Engineer: A binder has to repay the cost of stripping water from a surface that mixes greasy side chains, charges and exposed backbone. Here that surface belongs to the manganese transport regulator, and the binder is a nanobody, numbered sequentially along its chain.

Target: MDTSNQNKKNITASLEDYLETIYFLNNEEGVRVTDIATHLSISKPSVNRAINTLKSQGLVTHEHYGALFLTDEGLKIAKNLAKRHFVLKRFLHKVLKVEASVAEQEACMIEHCLSAETFEKLEKFVDTVLKK

Starting binder: EVQLVESGGGLVQPGGSLRLSCAASGFTFSSYLMSWVRQAPGKGLEWIGRIFDYGYTRYNPSLESLVTISRDNSKNTLYLQMNSLRAEDTATYYCARERILTNGKGGRRDYWGQGTTVTVSS

Folding the sequences together gives this model.
Amino acid sequence: MDTSNQNKKNITASLEDYLETIYFLNNEEGVRVTDIATHLSISKPSVNRAINTLKSQGLVTHEHYGALFLTDEGLKIAKNLAKRHFVLKRFLHKVLKVEASVAEQEACMIEHCLSAETFEKLEKFVDTVLKK
Amino acid sequence: EVQLVESGGGLVQPGGSLRLSCAASGFTFSSYLMSWVRQAPGKGLEWIGRIFDYGYTRYNPSLESLVTISRDNSKNTLYLQMNSLRAEDTATYYCARERILTNGKGGRRDYWGQGTTVTVSS
Repeated sequence: MDTSNQNKKNITASLEDYLETIYFLNNEEGVRVTDIATHLSISKPSVNRAINTLKSQGLVTHEHYGALFLTDEGLKIAKNLAKRHFVLKRFLHKVLKVEASVAEQEACMIEHCLSAETFEKLEKFVDTVLKK
Repeated sequence: EVQLVESGGGLVQPGGSLRLSCAASGFTFSSYLMSWVRQAPGKGLEWIGRIFDYGYTRYNPSLESLVTISRDNSKNTLYLQMNSLRAEDTATYYCARERILTNGKGGRRDYWGQGTTVTVSS
């Protein structure tokens, strides 16, 4: 499957997972490569390769002691991804009545696939159905 | 004005369980990260964990097996479930509103509750 046009519109799904993970693990001292590797259950070299790509795109910074921080642009993207996750989980769990742990897993898989327009319509739908 | 009010503290026996609540008002609760922090008598502040606006949680590794943080955005309420309590868990427990730092600058927790006291003893 050719994803070249999709890449023009979005950061790759795997890179998006790293941004979201840095957002989740954020603390005052920054995020460590080892923490990301543990959280995602992947090797440190794989994490380092992804971090180098994210740095080249201006989405993360790598400080003196190896701690990572999101840039302002990186944070904007990561918060949007985290919002997608939450809305998708609410849709699956609260609207479709999918069991909570399954809803969590499937939200993680789906969140990278929706266009901004589709997600916006989904968010409005979920808000309407669950308003009360 | 932003208000955070903790409740549910009290005396509990070692090995026991307790659930604390934090009632939030004066802001859009569902849009903010929230955390629990505790302070044992004569000690500094110890971060317990945080919960993101969308429900993901991150814990102090030393406490992860003992605690569960949850939220009910429809009730503007944050919860802390504590299990297998020990004497060293005796502390004042605070809820706090959080913001995400970029470039490592500024304070993370901008509003705090008054705290609720938990005492673990026989």

Analyst: Every structure and outcome here is computed by a predictive model, and none is measured. The starting binder has no reliable placement on the target, so its contacts cannot be assigned.

Engineer: With T102→V and R109→Y in the binder's CDR3 loop, is binding tightened or loosened?

Analyst: Loosened, the predictions suggest. The placement stays uncertain, and neither mutation can be blamed alone.

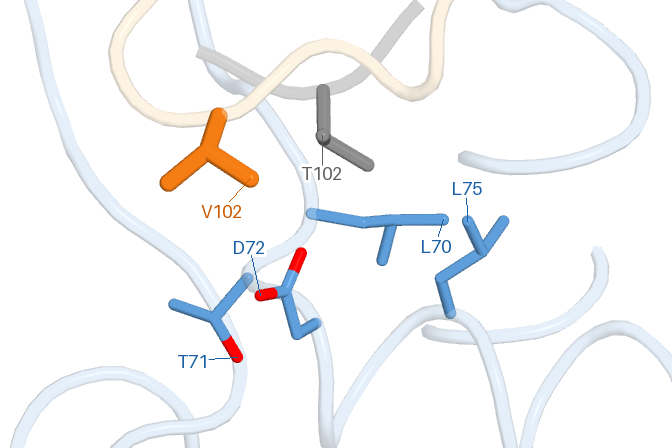
T102→V is shown with target L70, T71, D72 and L75, the old side chain gray, the new one orange and target residues blue. Dashes in these pictures mark polar contacts in a single prediction; the text counts only contacts that most of the models share.

Engineer: What would you anticipate from T102→W alone?

Analyst: A predicted decline. The large ring offers more surface to bury, but no dependable pose emerges.

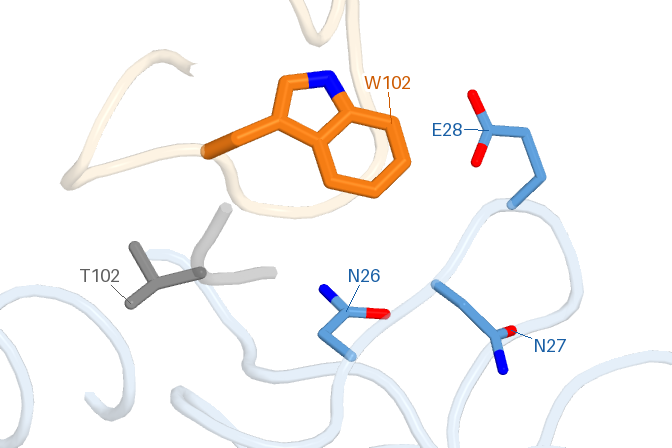
T102→W with target N26, N27 and E28, the designs superimposed.

Engineer: In the model, does N103→I, next along CDR3, tighten or loosen the complex?

Analyst: It loosens the modelled complex. An amide becomes a branched hydrocarbon, with no trustworthy contacts to explain the cost.

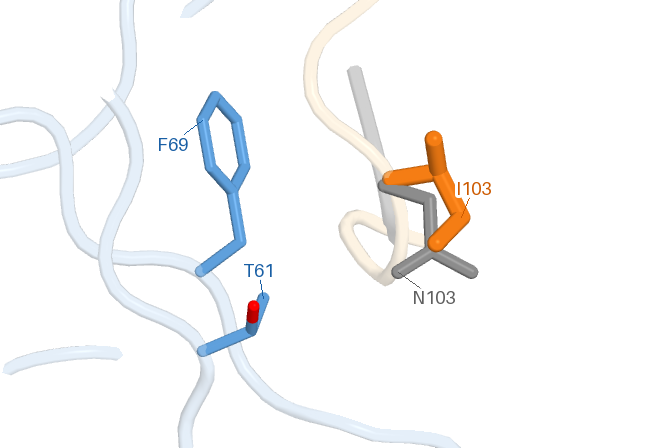
N103→I with target T61 and F69.

Engineer: With T102→Y, is binding tighter or looser?

Analyst: Looser, by the look of the prediction. Tyrosine carries its hydroxyl farther out than threonine, but where it lands is unclear.

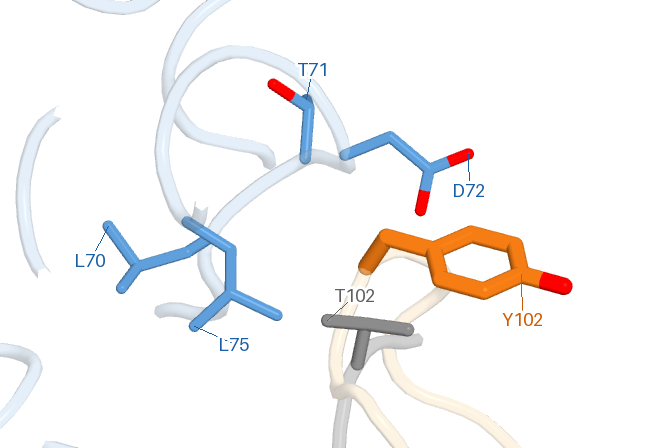
T102→Y with target L70, T71, D72 and L75.

Engineer: What would you expect from a positive charge there, T102→R?

Analyst: A decline in computed binding, again without a settled pose.

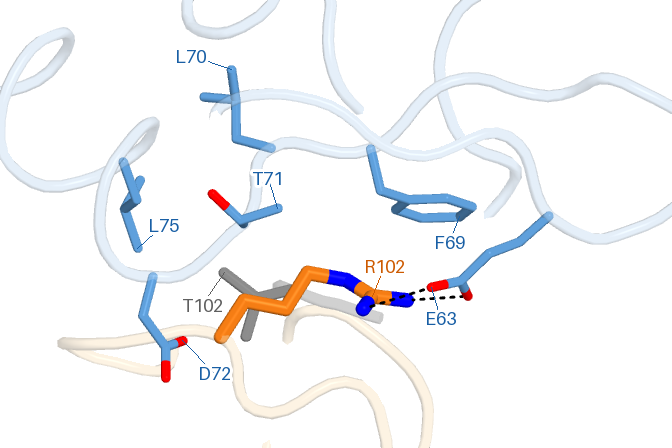
T102→R with target residues including E63, F69 and D72.

Engineer: Does R50→Y, in CDR2, tighten or loosen the complex?

Analyst: It loosens it in the model. A charge gives way to an aromatic ring, and the binder's position remains unresolved.

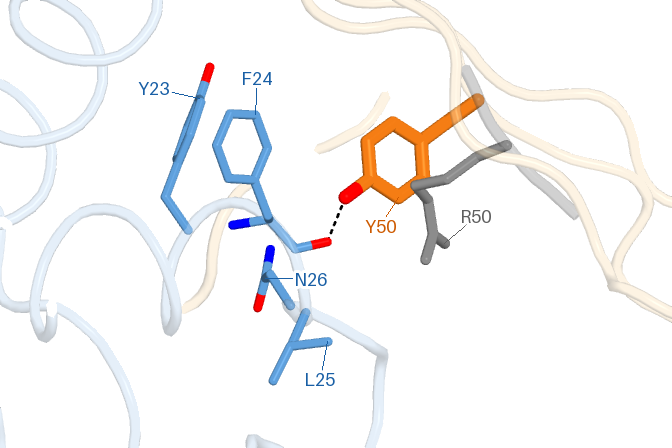
R50→Y with target Y23, F24, L25 and N26.

Engineer: With F52→V in CDR2 and N103→V in CDR3, which way does binding move?

Analyst: It is predicted to weaken. The two effects cannot be separated, and the structure is too uncertain to interpret.

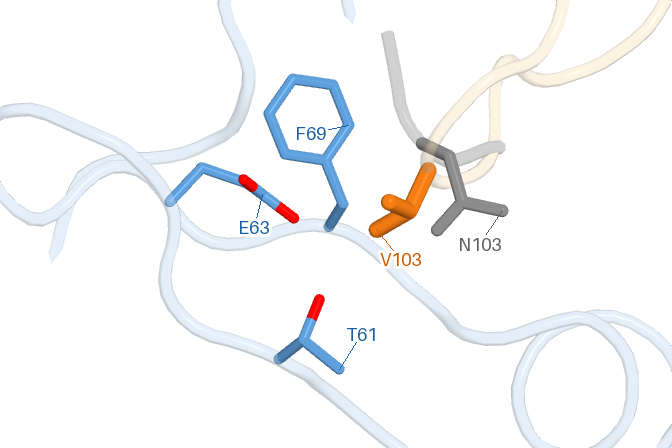
N103→V with target T61, E63 and F69.

Engineer: What do you anticipate from I100→W in CDR3?

Analyst: A predicted decline. Extra hydrophobic bulk here does not settle the binder into place.

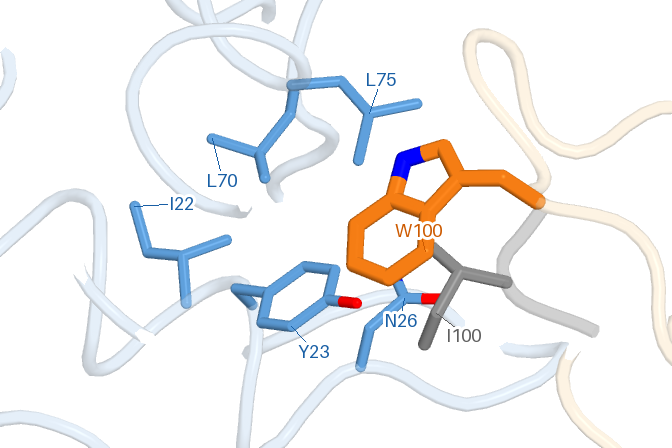
I100→W with target residues including Y23, N26 and L75.

Engineer: Does R109→H make the complex tighter or looser?

Analyst: Looser, as modelled. Histidine is shorter and mostly neutral, but no reliable contacts show why that matters. The starting binder remains the best design so far.

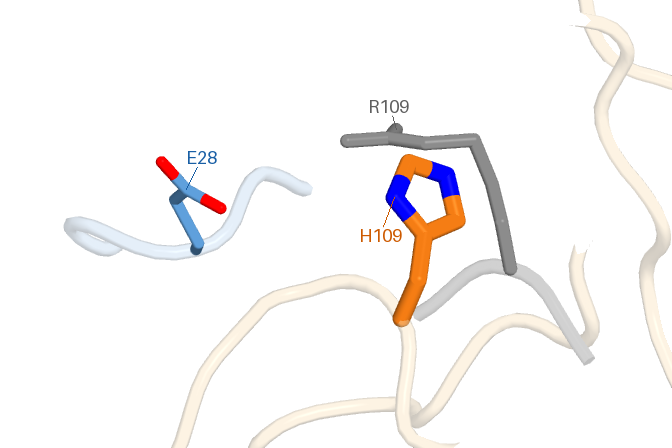
R109→H with target E28.

Engineer: With Y56→M in CDR2, is binding tightened or loosened?

Analyst: Tightened, according to the prediction. The binder now has a credible pose, with M56 resting against target F24 and F86. A flexible, nonpolar methionine probably fits these rings better than a rigid tyrosine does. This candidate becomes the best design so far.

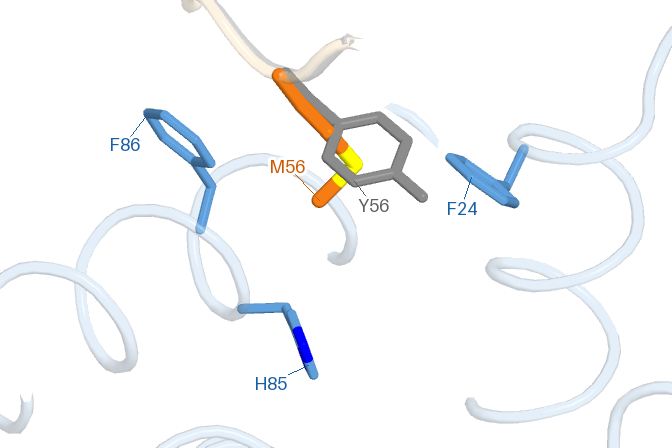
Y56→M with target F24, H85 and F86, the designs superimposed.

Engineer: In that design, R58 of CDR2 lies against target F24 and L25 and hydrogen-bonds to the L25 backbone. What would you expect from R58→N?

Analyst: Essentially no change in predicted binding. N58 keeps only the F24 contact, suggesting that the L25 interactions add little in this setting. R58 stays.

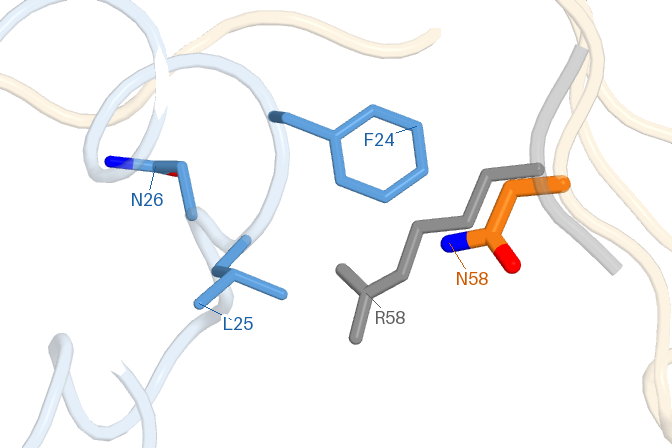
R58→N with target F24, L25 and N26.

Engineer: Binder I100 nestles against target Y23, N26 and L75. Does I100→R tighten or loosen the complex?

Analyst: It loosens the modelled complex greatly, and the binder no longer has a dependable placement. Arginine probably brings a charge into a largely nonpolar patch that cannot compensate for its lost water. I100 stays.

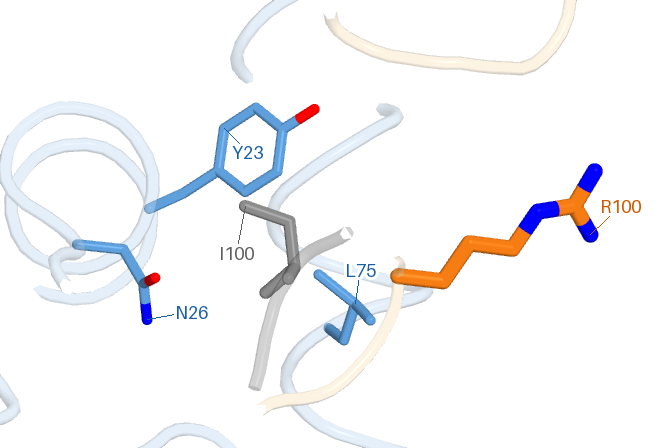
I100→R with target Y23, N26 and L75, the designs superimposed.

Engineer: Binder T102 contacts target L70, T71 and L75 and hydrogen-bonds to D72. With T102→L, is binding tightened or loosened?

Analyst: Seemingly neither, in the prediction. Leucine only grazes those residues and F69, and loses the hydrogen bond, while the backbone of binder L101 gains one to target N26. The changes may offset each other, and the mutation is not kept.

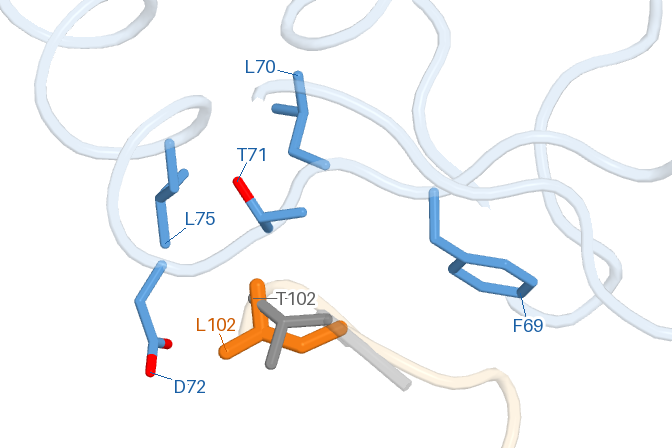
T102→L with target F69, L70, T71, D72 and L75.

Engineer: Y54 in CDR2 sits against A82 and F86 on a target helix. What do you anticipate from Y54→F?

Analyst: A large predicted improvement. F54 keeps both contacts and adds target K83. Binder D53 gains a salt bridge to target K79, and the backbones of binder L101 and G104 hydrogen-bond to target N26 and E63, respectively. Meanwhile binder R58 releases target L25, and binder T102 releases target T71.

Removing the hydroxyl probably lets the ring settle on the helix without burying a polar group. This candidate, carrying F54 and M56, is now the best design so far.

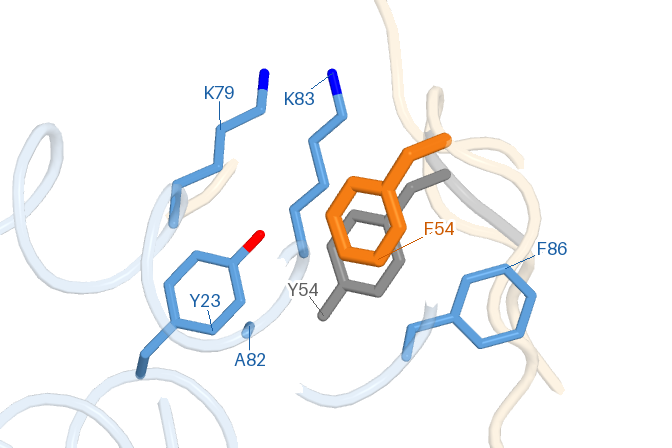
Y54→F with target Y23, K79, A82, K83 and F86.

Engineer: In CDR3, R99 has no persistent target contact, and G107 just brushes target E28. Do R99→E and G107→T together tighten or loosen the complex?

Analyst: They tighten the modelled complex greatly. T107 fits against target N26 and N27, makes a backbone-to-backbone hydrogen bond with N27 and bonds to the E28 backbone. E99 still has no steady partner on the target.

The pose also shifts. Binder R50 gains a hydrogen bond to the target's N26 backbone, and binder F54 and M56 reach target Y23. Binder I100 loses its contact with target N26, and binder L101 loses its hold on N26 and E28.

Threonine may anchor CDR3 to this target loop, but the charge reversal could act indirectly, so the credit belongs to the pair. Both carry forward.

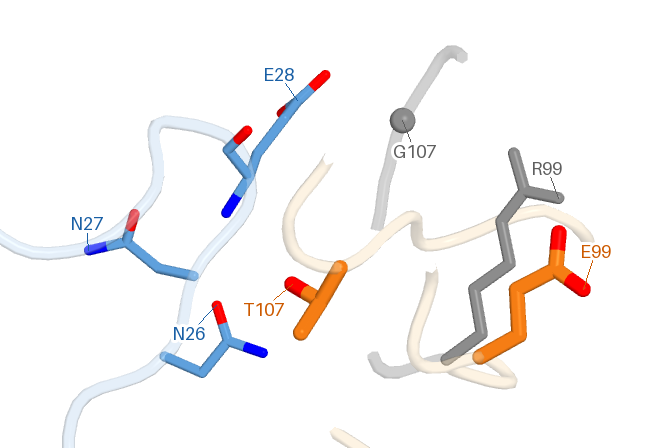
G107→T and R99→E with target N26, N27 and E28, the designs superimposed.

Engineer: Binder R58 now rests on target F24 and L25 and hydrogen-bonds to their backbones and that of N26. Binder N103 pairs backbone to backbone with target L70 and bonds to D72. With R58→E and N103→Y, is binding tightened or loosened?

Analyst: Loosened, by the look of the model. Those hydrogen bonds vanish, leaving E58 skimming target F24 and Y103 lightly touching target T61, E63, F69 and L70. Binder R50 loses its bond to target N26, and binder F54 slips from target Y23 and K79, although I100 and L101 regain their earlier contacts with the target loop.

Glutamate cannot donate hydrogen bonds to backbone carbonyls as arginine can, and tyrosine may fit poorly where asparagine sat. Either could explain the decline, and neither is kept.

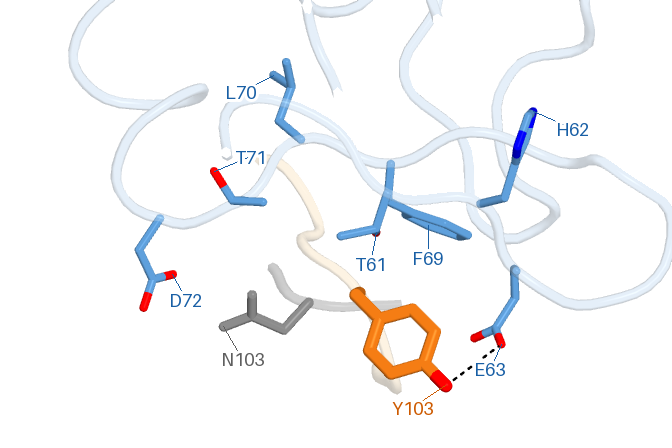
N103→Y with target residues including T61, E63, F69, L70 and D72.

Engineer: In the best design so far, T102 touches target L70, T71, D72 and L75 and hydrogen-bonds to D72. What would you expect from T102→V?

Analyst: Essentially no change in computed binding. The similarly shaped valine keeps contact with T71, D72 and L75 but loses L70 and the hydrogen bond. That bond may do little more than repay the cost of dehydrating the hydroxyl. T102 stays.

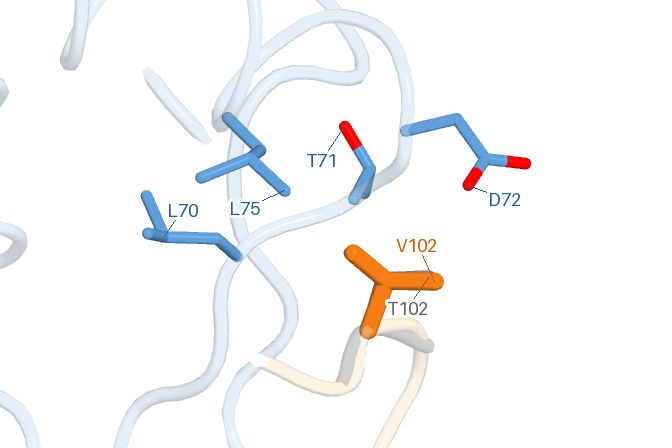
T102→V with target L70, T71, D72 and L75.

Engineer: Which candidate stands as the best overall?

Analyst: The one carrying Y54→F, Y56→M, R99→E and G107→T. It ranks far above the start in predicted binding, and its interface is modelled with confidence.

Its sequence: EVQLVESGGGLVQPGGSLRLSCAASGFTFSSYLMSWVRQAPGKGLEWIGRIFDFGMTRYNPSLESLVTISRDNSKNTLYLQMNSLRAEDTATYYCAREEILTNGKGTRRDYWGQGTTVTVSS

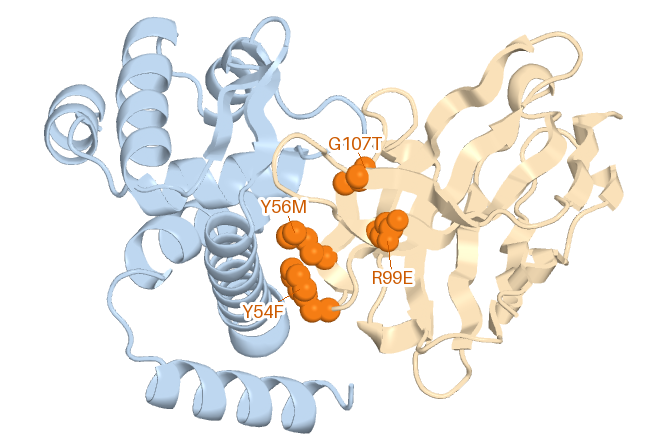
The whole final complex, with the target pale blue, the binder pale orange and side chains that differ from the start as orange spheres.

Engineer: So what does this target want from a binder?

Analyst: The predictions favor nonpolar side chains in CDR2, with F52, F54 and M56 together covering target Y23, F24, A82 and F86. Binder I100 extends that patch to target L75.

Around it they favor polar partners. Binder D53 pairs with target K79, binder R50, R58 and T107 bond to the target backbone from F24 to E28, and binder N103 engages target L70 and D72. Some of these roles rest on modelled contacts alone, and T107 is supported only alongside E99.

They disfavor tyrosine at binder positions 54 and 56, arginine at 100, and E58 combined with Y103. Once the pose is defined, position 102 tolerates valine or leucine. Tryptophan, tyrosine and arginine there all fare worse, though that evidence comes only from the uncertainly placed starting binder.